The target is a bacterial protein of the SRPBCC family, shown here as a sequence that may be just one domain of it. Its site lies where a helix carrying several charged side chains meets neighbouring loops and strands. Every structure and every effect on binding described here is computed, not measured.

Target sequence: MTEISRSIEISAPTDKVWSHIDPKNWTQIFHSIQRVNGYSSGKPGIGTQATVVAGVNEESAIKYNIEITEFQEKQKIEYKRFGGPLTGRGMIRLRPLQKGTLLTRTSYYDDDLSEETIQALSEGMENDNEKIKTTIESKNKK

Starting binder, a 67-residue minibinder: MRLPDDMTLEEFLEWLRRNAPGEYEFLMEKARREGLTKEEVFEKYYKMIAVIQKLADQEAAKLERRQ

The two are predicted to dock like this:
């Protein structure tokens, strides 16, 4: 089992950050996500499932499913990954700051991963966090 | 398109521009914003996506094995 966690400060209110972390918005804020398919309509919550295609393009992407397992409005989403490589769990947590929001993303992988793979996934998470930050900050018009 | 092996930096930039233009633009802006060279940003990114592609290939091979 492997754990990777990275945080980033976003200059936007927590409710603005929260509105972007719905899985159907992930293609617009995550670098590594090409498509989210099969997402049921309505408000996300525990039991919501989606199919994710993650990678630089569809032809080189990994595919997996998620199911939301914990949902704390404006605070935390936790989900499991299944049906593909890199099975495990993911978490997105928000903490309000004096002038913004601290976004923490944590990924748990069931397998013991090589050092090369851990480094690649960590760099991907950092790049995703940067894209999330810039996307939200540009739309927040602070 | 699959990531070709053993690309030069310029070959990788062209591949990325064709296959993932959004990623290309993000990395160009990151390099400019942080005062980094193309080598510092794009070669690191190339190694990362090569690892991800290997994971995808391994999963596909598992699904086809002895079936």
């Amino acid at each position: 089992m492997t754990e990777i966690s990275r945080s980033i400060e976003i200059s936007a209110p927590t409710d603005k950050v929260w509105s972007h972390i719905d899985p159907k918005n992930w293609t617009q804020i995550f670098h590594s996500i090409q498509r989210v398919n099969g997402y049921s309509s309505g408000k996300p919550g525990i039991g919501t499932q989606a199919t994710v295609v993650a990678g630089v393009n569809e032809e080189s992407a990994i595919k997996y499913n998620i199911e939301i397992t914990e949902f704390q409005e404006k605070q935390k989403i936790e989900y499991k990954r299944f049906g593909g490589p890199l099975t495990g769990r993911g978490m997105i947590r928000l903490r309000p700051l004096q002038k913004g929001t601290l976004l923490t993303r944590t990924s748990y992988y069931d397998d013991d991963l090589s050092e090369e793979t851990i480094q690649a996934l960590s760099e991907g998470m950092e790049n995703d966090n940067e894209k999330i930050k810039t996307t939200i900050e540009s739309k927040n018009k602070k | 398109m699959r990531l070709p092996d053993d690309m030069t930096l310029e070959e990788f930039l062209e591949w990325l521009r064709r296959n993932a233009p959004g990623e290309y633009e993000f990395l160009m802006e990151k390099a400019r914003r942080e005062g980094l060279t193309k080598e510092e940003v794009f070669e690191k990114y190339y190694k990362m996506i090569a690892v991800i592609q290997k994971l995808a290939d391994q999963e596909a091979a598992k699904l086809e094995r002895r079936q």

At the outset, the binder's second helix faces target Asn127, Glu130 and Lys131. Its third helix runs past target Glu123, Ala120 and Ile62 to the Gly84–Leu86 loop, while its N-terminus meets the Val56 loop. Substitutions are always in the binder, and each trial is made from, and compared with, the current lead.

Trial 1 changes Met1 to Ile, Lys44 to Met and Glu59 to Lys, and the modelled interface deteriorates sharply. Met1 had hydrogen-bonded through its backbone to target Asn57 and Glu59, Lys44 lay against target Glu123, and binder Glu59 against target Gly84 and Pro85. The variant cannot be placed reliably, so the cause is unclear.

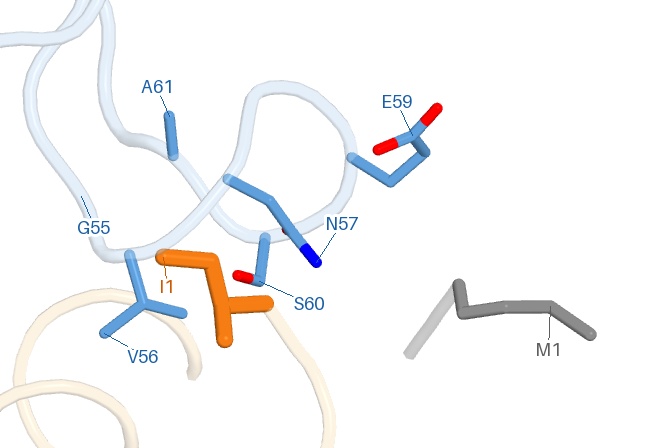
Met1 to Ile overlaid on the earlier pose near target Asn57 and Glu59, with the old side chain gray, the new orange and the target blue. Throughout, dashed lines are the polar contacts of just the one model drawn; the discussion ignores those that don't recur across predictions.

In trial 2, Trp15 to Val, Ala20 to Gly and Arg33 to Met are predicted to be very harmful. No dependable pose emerges, but the variant gives up both the large ring covering target Val56 and the charge that paired with target Glu130.

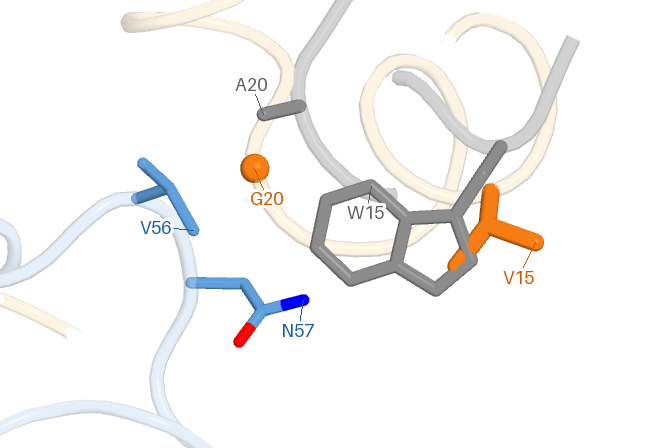
Trp15 to Val and Ala20 to Gly, overlaid on the earlier pose by target Val56 and Asn57.

With Glu23 to Asp, Met48 to Arg and Leu55 to Phe in trial 3, the modelled interface deteriorates. Asp23 gains a salt bridge to target Lys131, and the larger Arg48 and Phe55 reach further along the target helix. However, the binder shifts and loses its N-terminal hydrogen bonds, perhaps displaced by the added bulk.

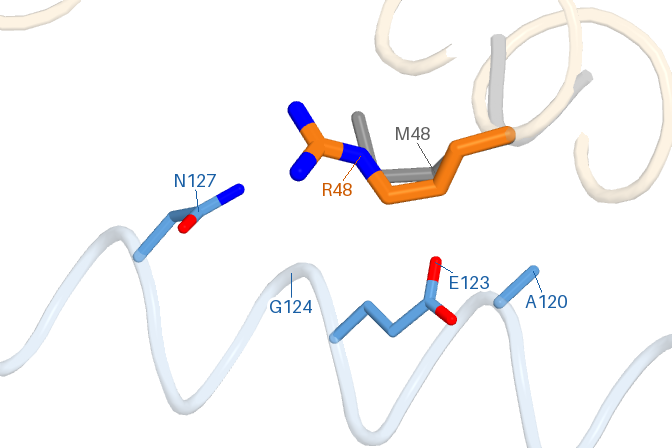
Met48 to Arg beside target Ala120, Glu123 and Gly124.

Trial 4 combines Glu23 to Ile, Lys30 to Glu and Ile52 to Val, which is predicted to be very harmful. The pose is uncertain, though Lys30 had formed a salt bridge with target Glu130, and a glutamate there would probably be repelled. Valine also shortens the side chain that met target Ile62.

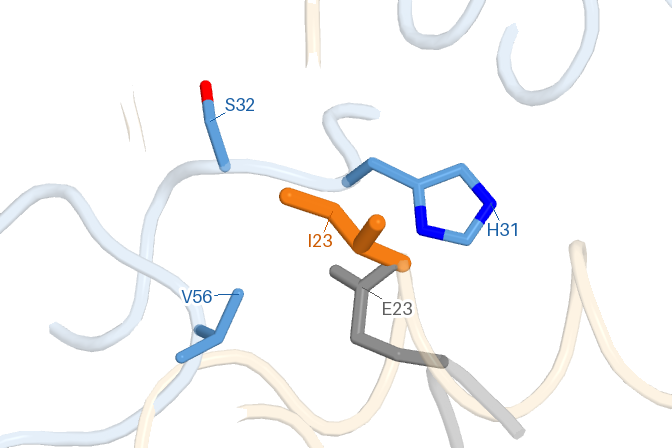
Glu23 to Ile, overlaid on the earlier pose near target His31, Ser32 and Val56.

Met1 to His and Phe26 to Tyr, in trial 5, are predicted to be harmful. Phe26 had rested against target Asn127, Glu130 and Lys131. An added hydroxyl may fit poorly there, but without a trustworthy pose that is conjecture.

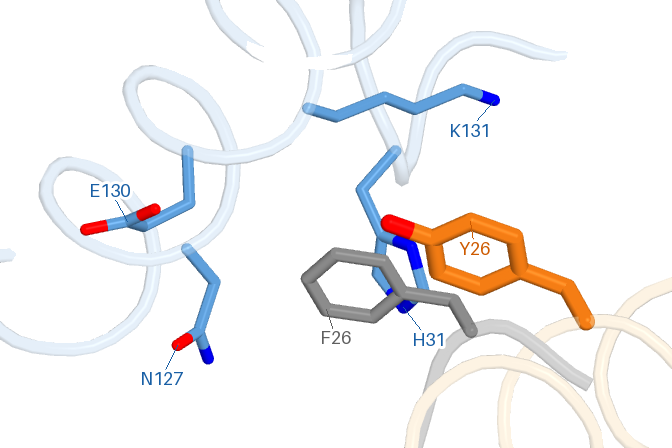
Phe26 to Tyr beside target Asn127, Glu130 and Lys131.

Trial 6 takes Asn19 to Val and Glu23 to Ser, and the modelled interface deteriorates. Neither original residue had a steady partner, and the replacements only graze target Val56 and Lys131 respectively. The contacts do not explain the decline.

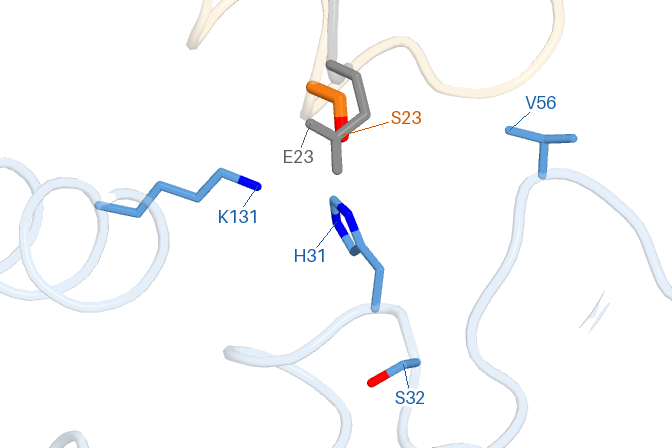
Glu23 to Ser near target His31, Val56 and Lys131.

Trial 7 tries Glu23 to Ile, Lys30 to Glu and Ile52 to Leu, a set predicted to be very harmful. As in trial 4, the binder finds no convincing placement. Suspicion falls on the shared charge reversal facing target Glu130, although nothing isolates it.

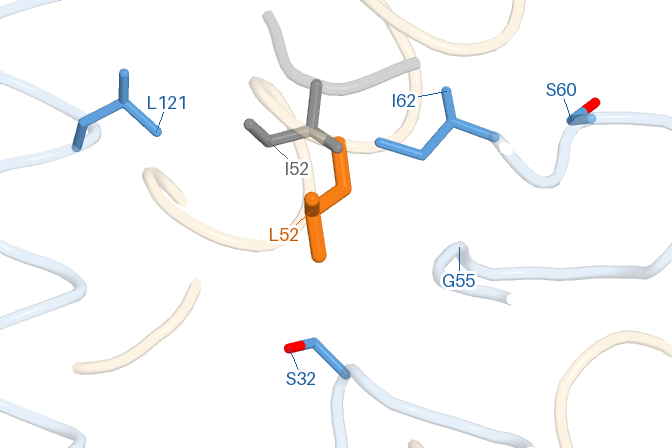
Ile52 to Leu among target Ser60, Ile62 and Leu121.

When trial 8 changes Met1 to Phe, Phe26 to Ser and Tyr45 to Trp, the modelled interface deteriorates badly. Serine removes the ring that lay on the target helix, and tryptophan enlarges a residue that only brushed target Val56 and Asn127. The new contacts cannot be read reliably.

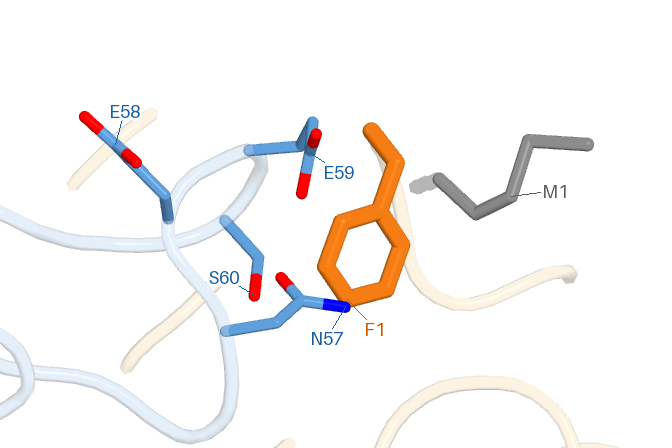
Met1 to Phe, overlaid on the earlier pose along target Asn57 to Ser60.

Trial 9 brings Lys44 to Arg and Glu59 to Phe, and the modelled interface improves. Arg44 forms a salt bridge with target Glu123, which lysine had merely leaned against. Phe59 keeps the contact with target Gly84 and Pro85, a surface that should suit a flat ring better than a carboxylate. Either could be responsible, and both enter the current lead.

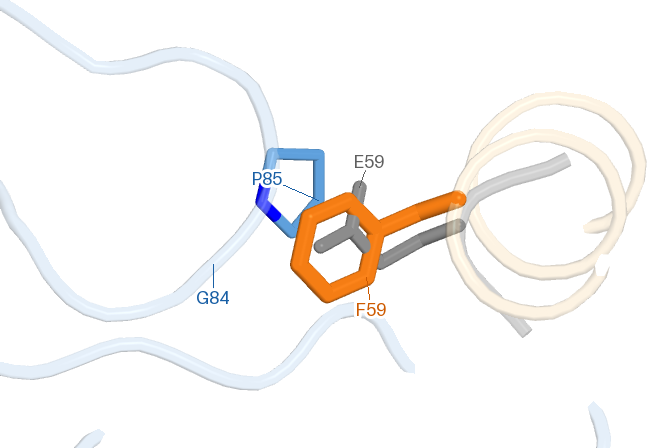
Glu59 to Phe against target Gly84 and Pro85.

In trial 10, Phe26 to Leu with Ile52 to Leu is predicted to be very harmful. Leu52 touches target Ile62, but the smaller Leu26 no longer reaches target Asn127. Binder Lys30 changes partners, and binder Glu23 loses the salt bridge it makes with target Lys131 in the current lead. The ring may help position the second helix.

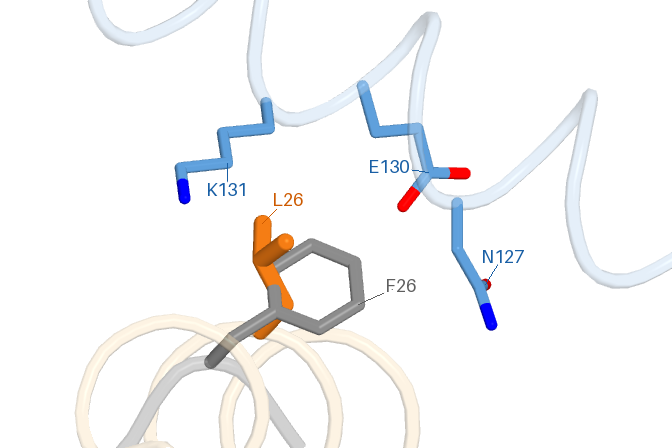
Phe26 to Leu beside target Asn127, Glu130 and Lys131.

Arg33 to Ser and Phe59 to Leu make up trial 11, where the modelled interface deteriorates severely. The pose is unreliable, but serine cannot replace the salt bridge to target Glu130, and leucine offers target Pro85 no aromatic face.

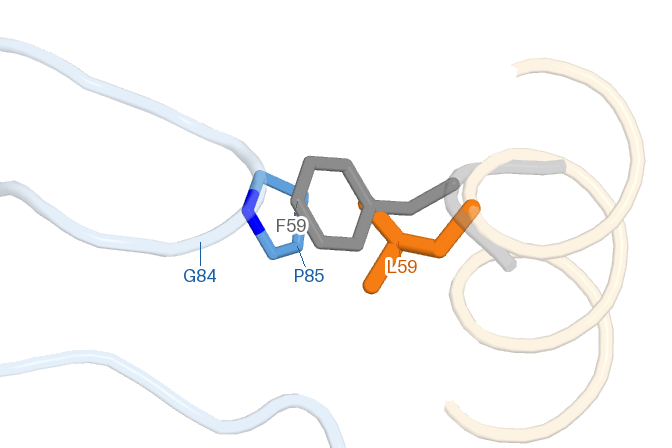
Phe59 to Leu, overlaid on the earlier pose at target Gly84 and Pro85.

Trial 12 changes Lys30 to Tyr, Gln53 to His and Leu55 to Ile, together predicted to be very harmful. This removes a charge paired with target Glu130 and reshapes the side chains meeting target Ser60, Leu86 and Thr117. With the placement in doubt, blame cannot be divided.

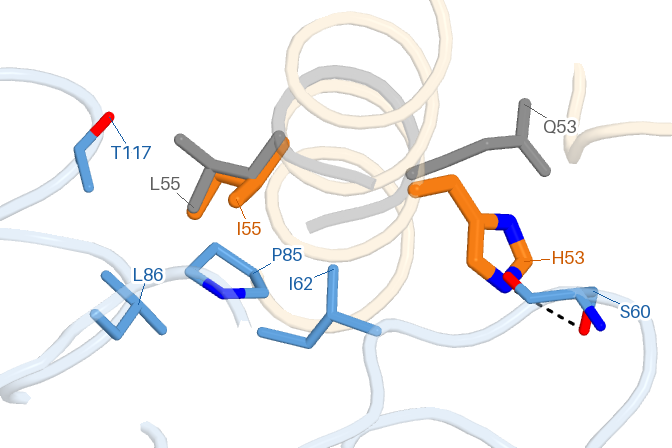
Leu55 to Ile and Gln53 to His near target Ser60, Leu86 and Thr117.

After Glu23 to Asp, Glu34 to Lys and Phe59 to Leu in trial 13, the modelled interface deteriorates markedly. Asp23 keeps the salt bridge to target Lys131. Lys34 removes a like charge near target Glu130 but finds no partner. Leu59 trades target Gly84 for Leu86 as the binder shifts, so losing the ring may be part of the cost.

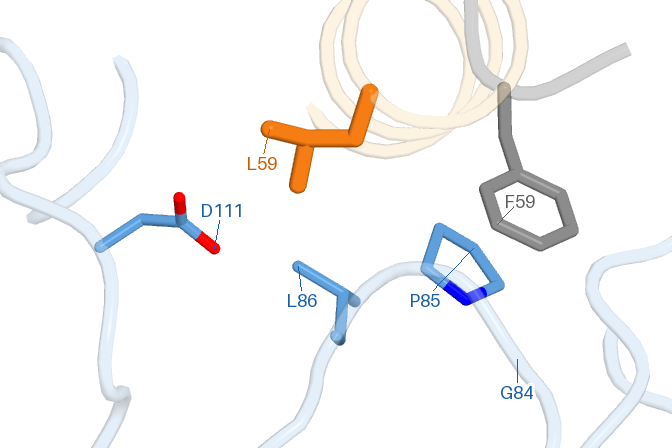
Phe59 to Leu by target Gly84, Pro85 and Leu86.

Trial 14 pairs Lys30 to Pro with Glu34 to Arg and is predicted to be harmful. Arg34 makes salt bridges with target Glu123 and Glu126, but Pro30 abandons target Glu130, and binder Phe26 slips off Asn127 and Glu130. Proline probably distorts the second helix.

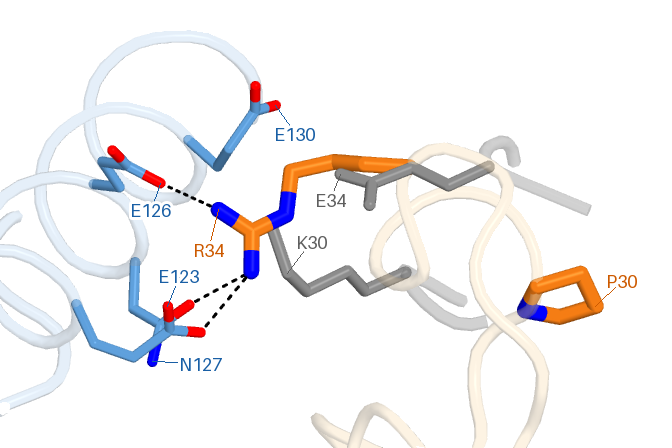
Glu34 to Arg and Lys30 to Pro facing target Glu123, Glu126 and Glu130.

Trial 15 introduces Met1 to Ser, Met28 to Arg and Met48 to Ala, and the modelled interface improves greatly. Ser1 preserves the backbone hydrogen bonds, and position 28 has no steady target contact before or after. Ala48 still meets target Ala120 and Glu123, while binder Leu3 and Gln53 gain hydrogen bonds to target Ser60. A small residue at 48 may let the helices settle together, though it is never tested alone. All three substitutions join the current lead.

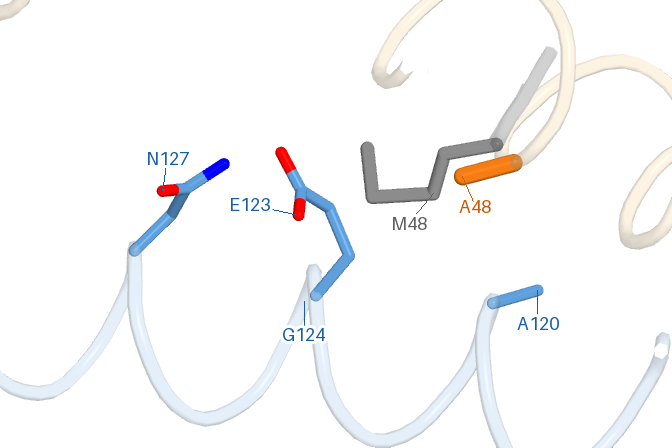
Met48 to Ala against target Ala120 and Glu123.

Asp5 to Ser, Ala20 to Asn and Glu34 to Lys, in trial 16, are predicted to be helpful. Ser5, like the aspartate, stays clear of the target. Asn20 hydrogen-bonds to the backbone of target Val56, which alanine only skimmed. Lys34 turns a like-charge encounter with target Glu130 into a salt bridge, and binder Lys30 moves over to target Glu123 and Asn127. The same lysine went unpaired in trial 13, so its value seems to depend on context. This set is carried forward too.

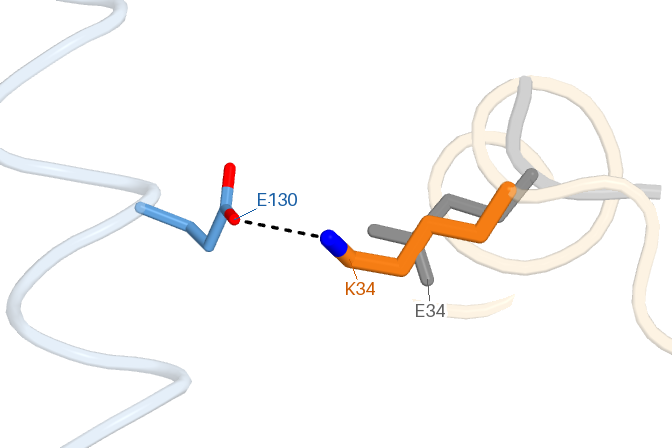
Glu34 to Lys beside target Glu130.

Trial 17 changes Leu3 to Ile, Val51 to Leu and Ala56 to Asn, and the modelled interface deteriorates steeply. Asn56 adds a hydrogen bond to the backbone of target Ala61, but Leu51 loses target Ala120, and the hydrogen bonds from positions 3 and 53 to target Ser60 disappear. Larger side chains may be propping the third helix away.

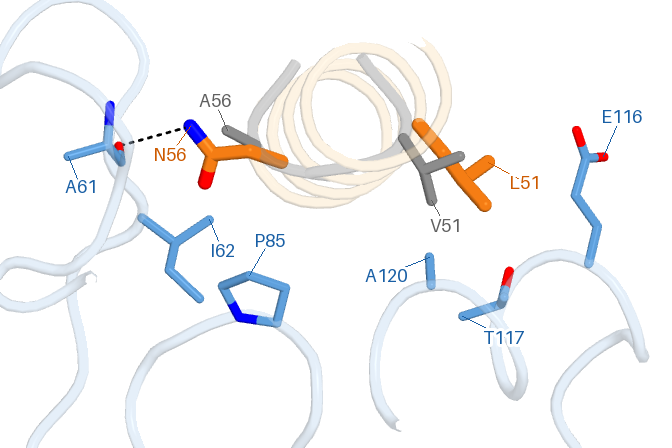
Val51 to Leu and Ala56 to Asn near target Ala61, Ile62, Thr117 and Ala120.

In trial 18, Lys34 to Gln, Tyr45 to Asn and Ile52 to Phe are predicted to be very harmful. Gln34 reduces the salt bridge with target Glu130 to a hydrogen bond, and Asn45 loses the tyrosine's light contacts. Phe52 leaves target Ile62 for Ala54, Ala120 and Leu121, and the bonding around target Ser60 rearranges, suggesting that the ring is too bulky.

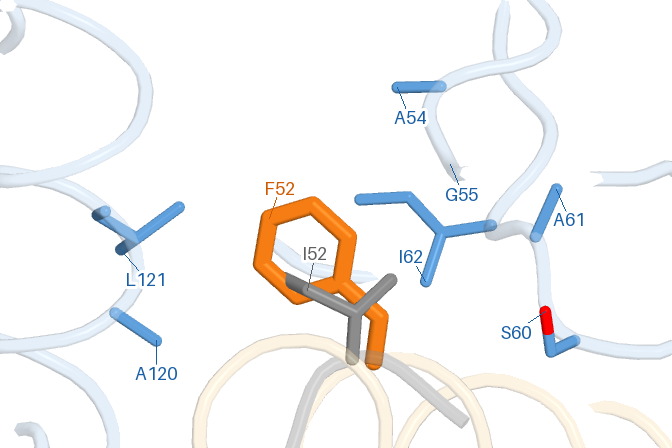
Ile52 to Phe among target Ala54, Ile62, Ala120 and Leu121.

The best design overall comes from trial 16 and carries the substitutions of trials 9, 15 and 16. Its interface is modelled with confidence and is predicted to be far better than the starting one.

Final binder: SRLPSDMTLEEFLEWLRRNNPGEYEFLREKARRKGLTKEEVFERYYKAIAVIQKLADQFAAKLERRQ

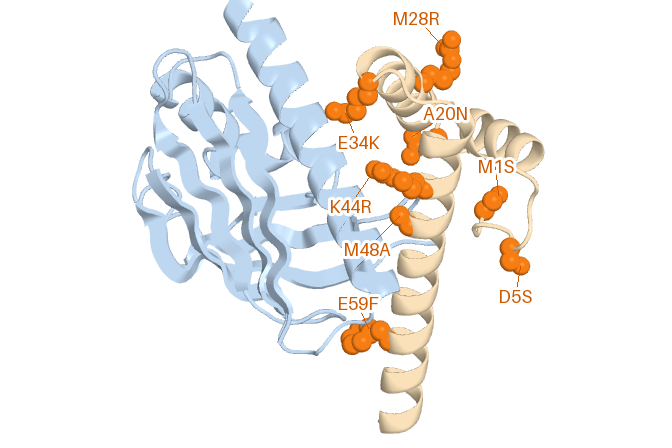
The final complex, with the target pale blue, the binder pale orange and side chains that differ from the start as orange spheres.

Because the substitutions came in groups, the lessons for single positions are inferences. The predictions favor positive side chains at binder positions 30, 33, 34 and 44, facing target Glu123 and Glu130, with Glu23 opposite target Lys131. They favor aromatic rings on exposed surfaces: binder Trp15 on target Val56, Phe26 along the target helix and Phe59 on target Gly84 and Pro85. The third helix appears to need a close nonpolar fit, with Ala48 and Val51 by target Ala120, Ile52 and Ala56 on target Ile62, and Leu55 on target Leu86. The binder's N-terminal backbone, Asn20 and Gln53 supply hydrogen bonds to the target's Val56–Ser60 loop. The predictions argue against negative charge near target Glu130, proline within the second helix, smaller replacements for those rings, and extra bulk at the third helix's close contacts.